Interface replacements in a minibinder against a hemicentin-2-like protein

The starting design was a helical minibinder of 81 residues, which lay with its second and third helices across strands and loops of the putative hemicentin-2-like protein of Penaeus vannamei. Every structure and binding outcome here was predicted from a modelled interface, not measured.

Target: MNLPLSPAVPMSSAYGVSGAPGKLPCVVIQRQLRDTPVLVLWYKDGARLPFFTLDLRESGDKKEFVDHDVRGRVRSDISGSFLAFDPLVGSDTGIYKCRVDFENSPTLAALVNLTVYGKEAVVVVDA

Starting design: SMSEKELIKALEELKKEIEEKIKAGKATIESLVEDFEKAMELIMGLASEEDKAGKKGEKAQEFFAEILKILKKKIEELEAQ

On helix 2, I29, E30 and V33 gathered around target R48, F36 rested on target L49 and P50, and M40 met target T53. Binder I43, Q61 and F64 converged on target F65, while K72 of helix 3 paired with target D67 and D69.

1. E30D shortened the helix 2 glutamate that formed a salt bridge with target R48. Carrying it, the binder was predicted to attach about as firmly as before, and the starting design remained the running best. D30 kept the bridge, suggesting that either acid could reach.

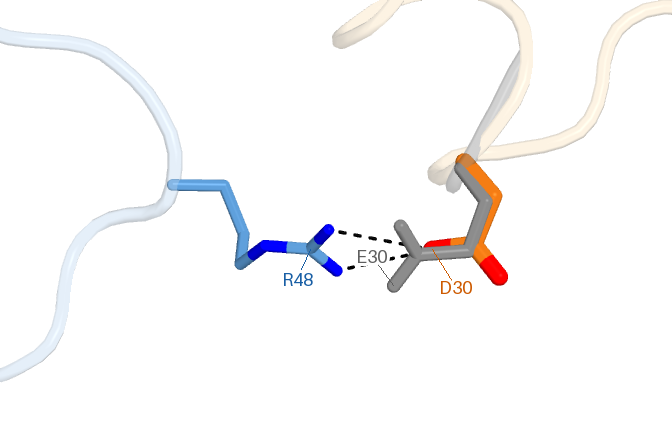
E30D beside target R48, with the old side chain gray, the new one orange and the target residue blue. These views use one predicted model apiece and draw its polar contacts as dashes; a bond that most other predictions lack is treated as absent in the text.

2. E30Q, F36H and M40P replaced helix 2 residues that touched target R48, L49 and P50, and T53, respectively. This variant was predicted to be a far worse binder than the running best. No reliable pose emerged. Proline may have disrupted the helix, but its effect could not be separated from the others.

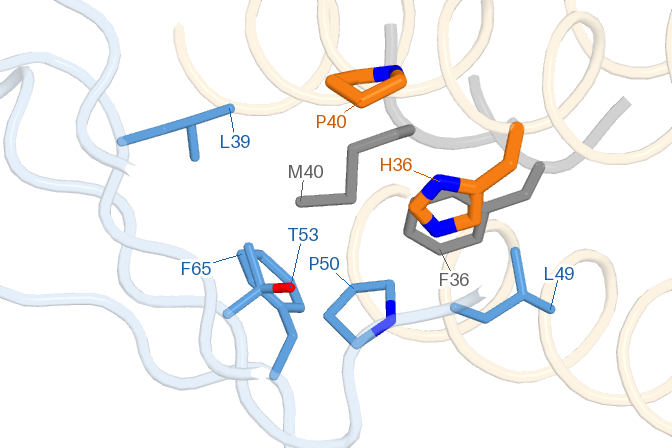
F36H and M40P with target L49, P50 and T53.

3. M44F replaced a helix 2 methionine that lay against target L39, D55 and R57 and made a backbone hydrogen bond to R57. Predicted affinity was roughly maintained, and the running best stood. F44 met target V38, L39 and D55, but binder M40 left target T53 and binder I43 left target F65, perhaps offsetting any gain.

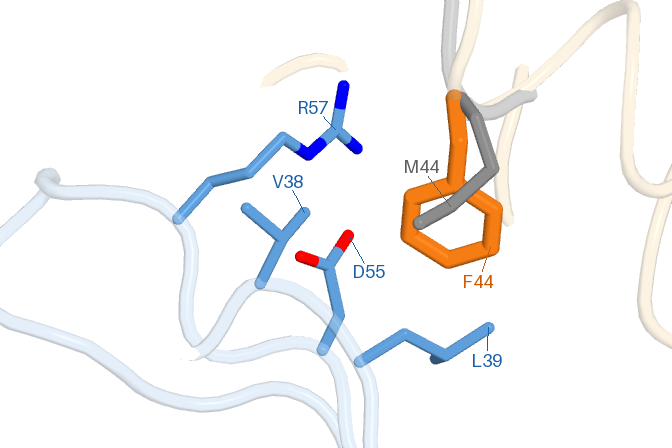
M44F with target V38, L39, D55 and R57, the old binder laid onto the new pose.

4. M44K put a positive charge at the same site by target L39, D55 and R57. Modelled engagement persisted essentially unchanged, and the replacement was not kept. In a shifted pose, K44 retained the L39 contact and backbone hydrogen bond and paired with target D101. Binder I43 again lost target F65, possibly cancelling the benefit.

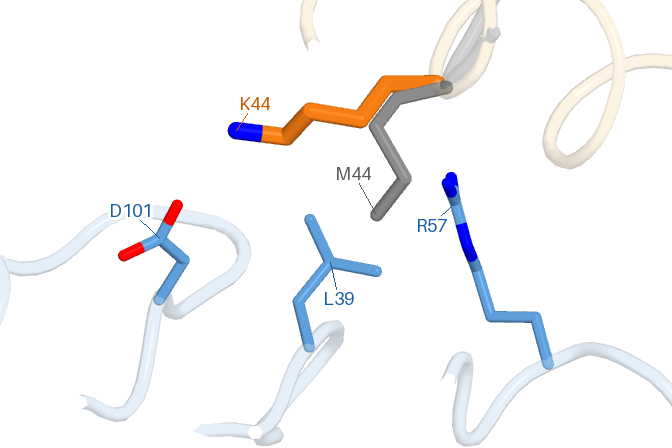
M44K with target L39, R57 and D101, the old binder laid onto the new pose.

5. K72M exchanged the helix 3 lysine bridging target D67 and D69 for a neutral side chain. Binding was expected to be far weaker than the running best's. The variant had no dependable placement, suggesting that this acidic loop needed a positive partner.

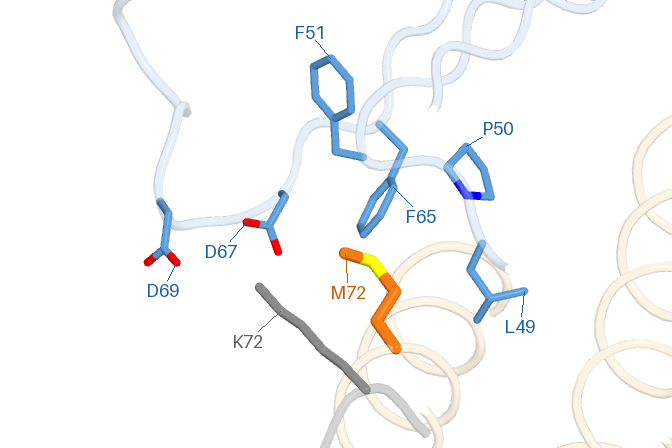
K72M with target L49, F51, D67 and D69.

6. M44D placed a short acid where methionine had contacted target L39, D55 and R57. Its predicted binding was judged far better, and it became the running best. D44 formed a salt bridge with target R57, despite sitting near the like charge of D55. The pose shifted: binder M40 and A60 reached target F65, and Q61 traded that ring for a hydrogen bond to the backbone of target V66. Binder E37 lost target R99, and M40 lost target T53. The reseating may have mattered as much as the new bridge.

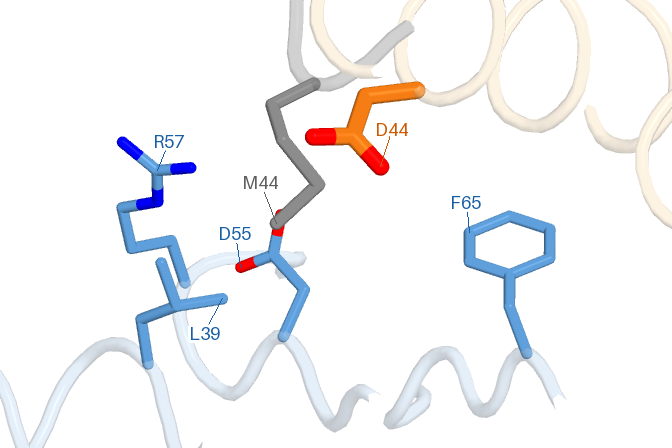
M44D with target L39, D55, R57 and F65.

7. Q61L, F64N and E79S altered helix 3, where Q61 touched target V66 and R71, F64 covered target T53, F65 and V66, and E79 grazed target R48. Carrying them, the binder was predicted to attach far less firmly. No convincing pose was found. Losing a hydrogen bond or an aromatic ring could have been responsible, but neither was tested alone.

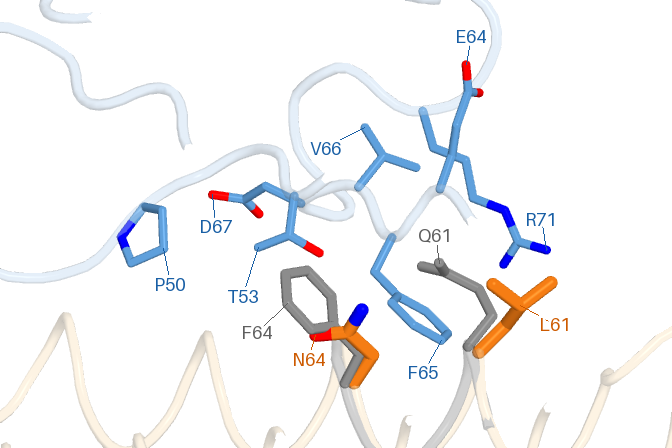
F64N and Q61L laid onto the earlier pose, with target T53, F65, V66 and R71.

8. F36I, Q61V and E79I put beta-branched residues at positions facing target L49 and P50, V66 and R71, and R48, respectively. The variant was modelled as a far worse binder than the running best. Its placement was uncertain; altered packing, the missing glutamine amide and valine's low helix propensity were all possible causes.

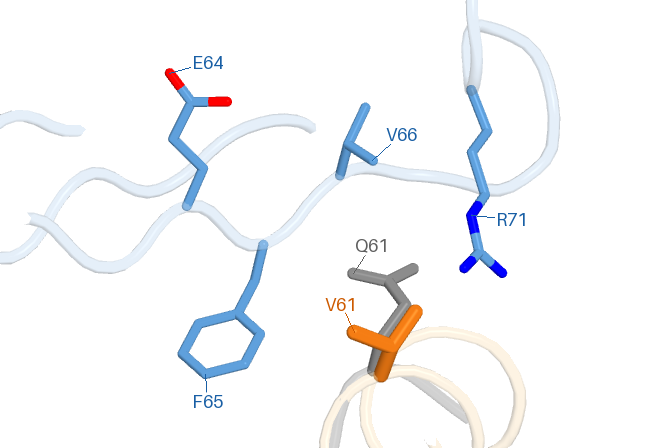
Q61V laid onto the earlier pose, with target F65, V66 and R71.

9. E58R, A60M and E79F changed helix 3, where binder E58 had no steady partner, A60 touched target F65 and E79 skimmed target R48. Predicted affinity decreased sharply. Without a trustworthy pose, crowding at position 60 was only one candidate explanation.

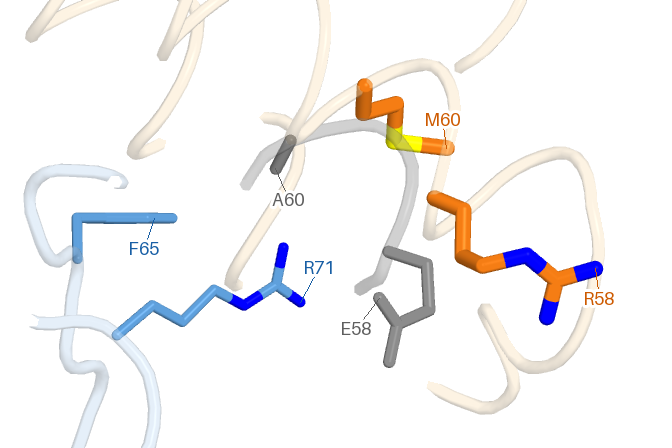
Binder E58R and A60M laid onto the earlier pose, with target F65 and R71.

10. A60L alone enlarged the alanine against target F65. Modelled engagement waned steeply. Again no pose was reliable, which suggested that there was little room beside the ring and that A60M could have sufficed to impair the previous variant.

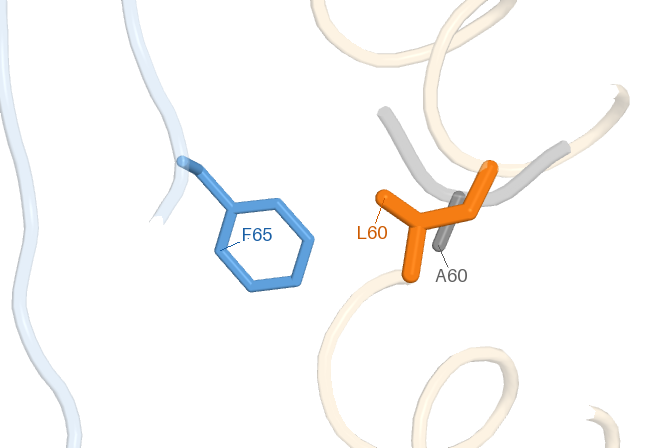
A60L laid onto the earlier pose, with target F65.

11. D51K reversed the charge of a helix 2 aspartate that sat near target D61 in the running best. Binding was expected to be stronger, and this variant became the running best. K51 paired with target D61, probably turning repulsion into attraction. Binder D44 and S48 also gained hydrogen bonds to target K63, and binder E62 a salt bridge with target R71.

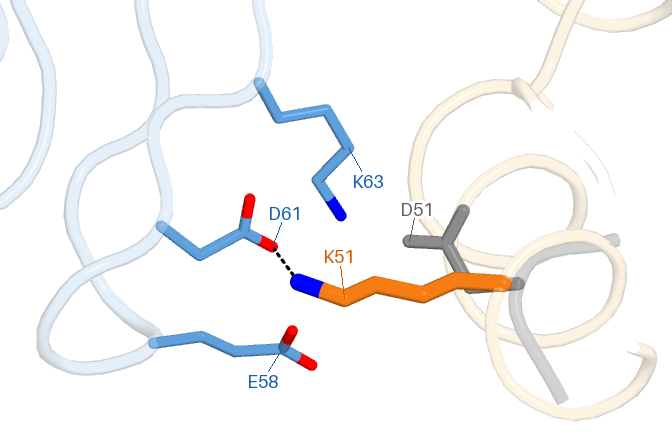
D51K with target E58, D61 and K63.

12. I43A trimmed a helix 2 isoleucine resting on target F65. Its predicted binding was judged far worse than the running best's. A43 still touched the ring, but binder M40 and A60 no longer did, and D44 lost its hydrogen bond to target K63. Isoleucine's bulk apparently helped organize the surrounding cluster.

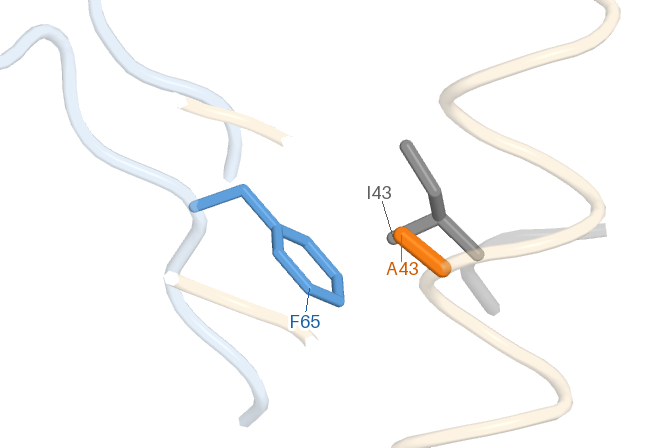
I43A with target F65.

13. L71D, K72R and E79Q replaced helix 3 residues that leaned on target L49, bridged target D67 and D69, and brushed target R48, respectively. Carrying them, the binder was predicted to attach far less firmly. It found no credible pose. Since arginine preserved the charge, an acid beside hydrophobic L49 was a plausible cause, though not an isolated one.

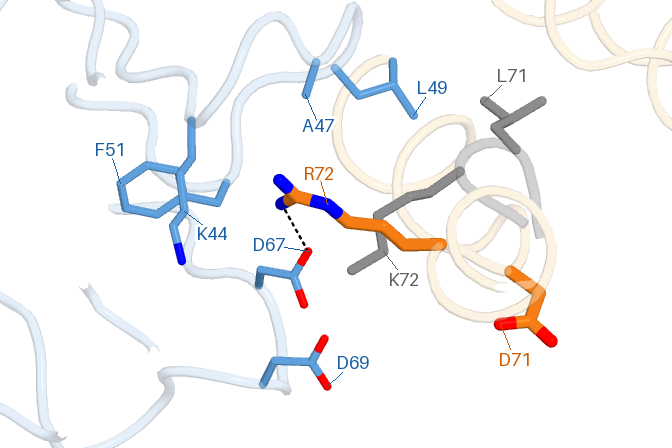
K72R and L71D with target L49, F51, D67 and D69.

14. E19K, D44I and G45A came together. Binder E19, on helix 1, and G45 had no steady target contacts; D44 lay near target D55 and made a backbone hydrogen bond to target K63. The variant was predicted to be a better binder and became the running best. I44 joined the packing on target F65, while K19 and A45 found no steady partners. Binder M40 regained target T53, A60 eased off target F65, and the hydrogen bonds of S48 and Q61 moved to target E58 and the backbone of target E64, respectively. Added packing, relief of repulsion and a helix steadied by alanine could each have contributed.

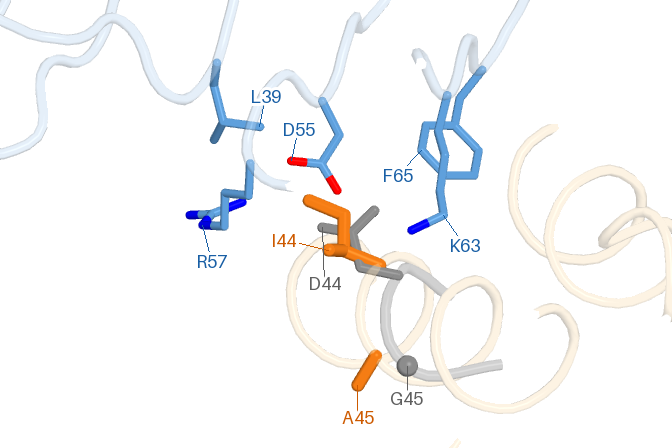
D44I and G45A with target D55, R57, K63 and F65.

15. E62Q neutralized the helix 3 glutamate paired with target R71. Predicted affinity was about maintained, and the running best kept E62. Q62 made no steady contact, so the bridge probably contributed little.

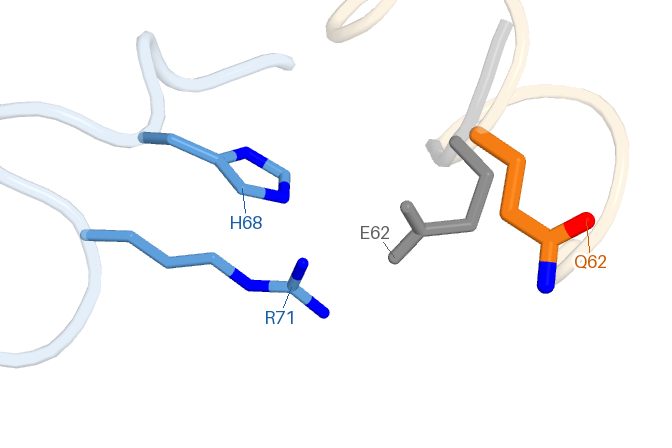
E62Q with target H68 and R71.

16. F36Y, A60T and F64Y each added a hydroxyl. F36 had rested on target L49 and P50, A60 had just reached target F65, and F64 had covered target F65 and V66. Modelled engagement waned greatly. Y36 hydrogen-bonded to target T53 and Y64 to the backbone of target F65, while T60 pressed on that residue, but binder I44 and A47 lost contact with it. The new bonds seemingly did not repay the disturbed packing, though no single replacement could be blamed.

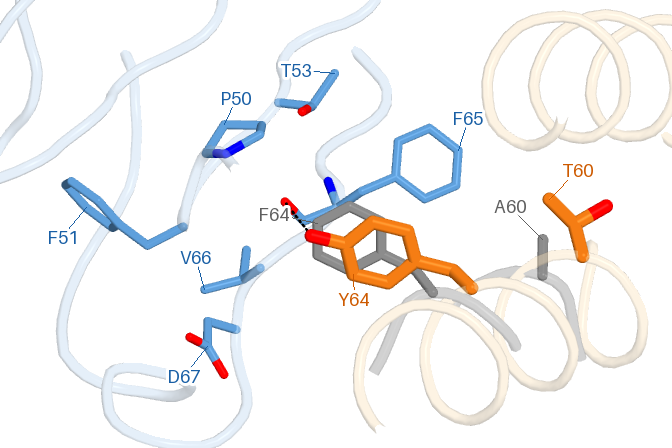
F64Y and A60T with target T53, F65 and V66.

The overall best was variant 14, which differed from the start by E19K, M44I, G45A and D51K. It was predicted to bind far better than the starting design, with a confidently modelled interface.

Final design: SMSEKELIKALEELKKEIKEKIKAGKATIESLVEDFEKAMELIIALASEEKKAGKKGEKAQEFFAEILKILKKKIEELEAQ

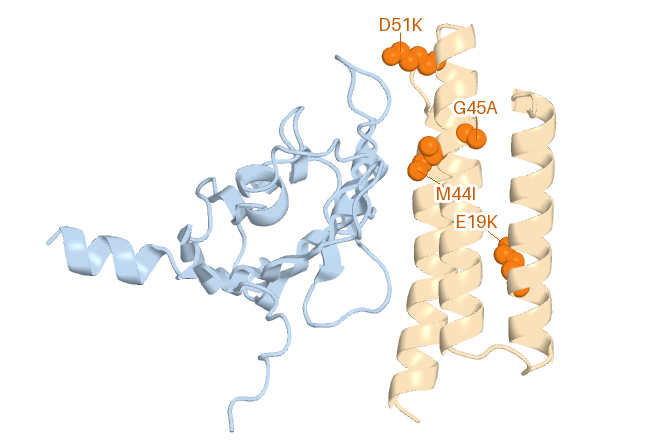
The final complex, with the target pale blue, the binder pale orange and side chains that differ from the start as orange spheres.

The predictions favored a largely hydrophobic cradle for target F65, built from binder M40, I43, I44, A47 and F64, with bulk at 43 and a small residue at 60. Position 44 accepted varied chemistry, often with changes in neighboring contacts. In the best design, binder F36, L68 and I75 formed a second nonpolar patch on target L49, I29, E30 and V33 met target R48, and Q61 hydrogen-bonded to the target backbone.

The predictions also favored lysines facing the target's acidic loops, at 51 for target D61 and at 72 for target D67 and D69, whereas the charge at binder 62 appeared dispensable. They argued against shrinking I43, enlarging A60 or neutralizing K72. Less certainly, because these came only in combinations, they disfavored proline in helix 2, nonpolar replacements for Q61, and more polar residues at binder 36, 64 and 71.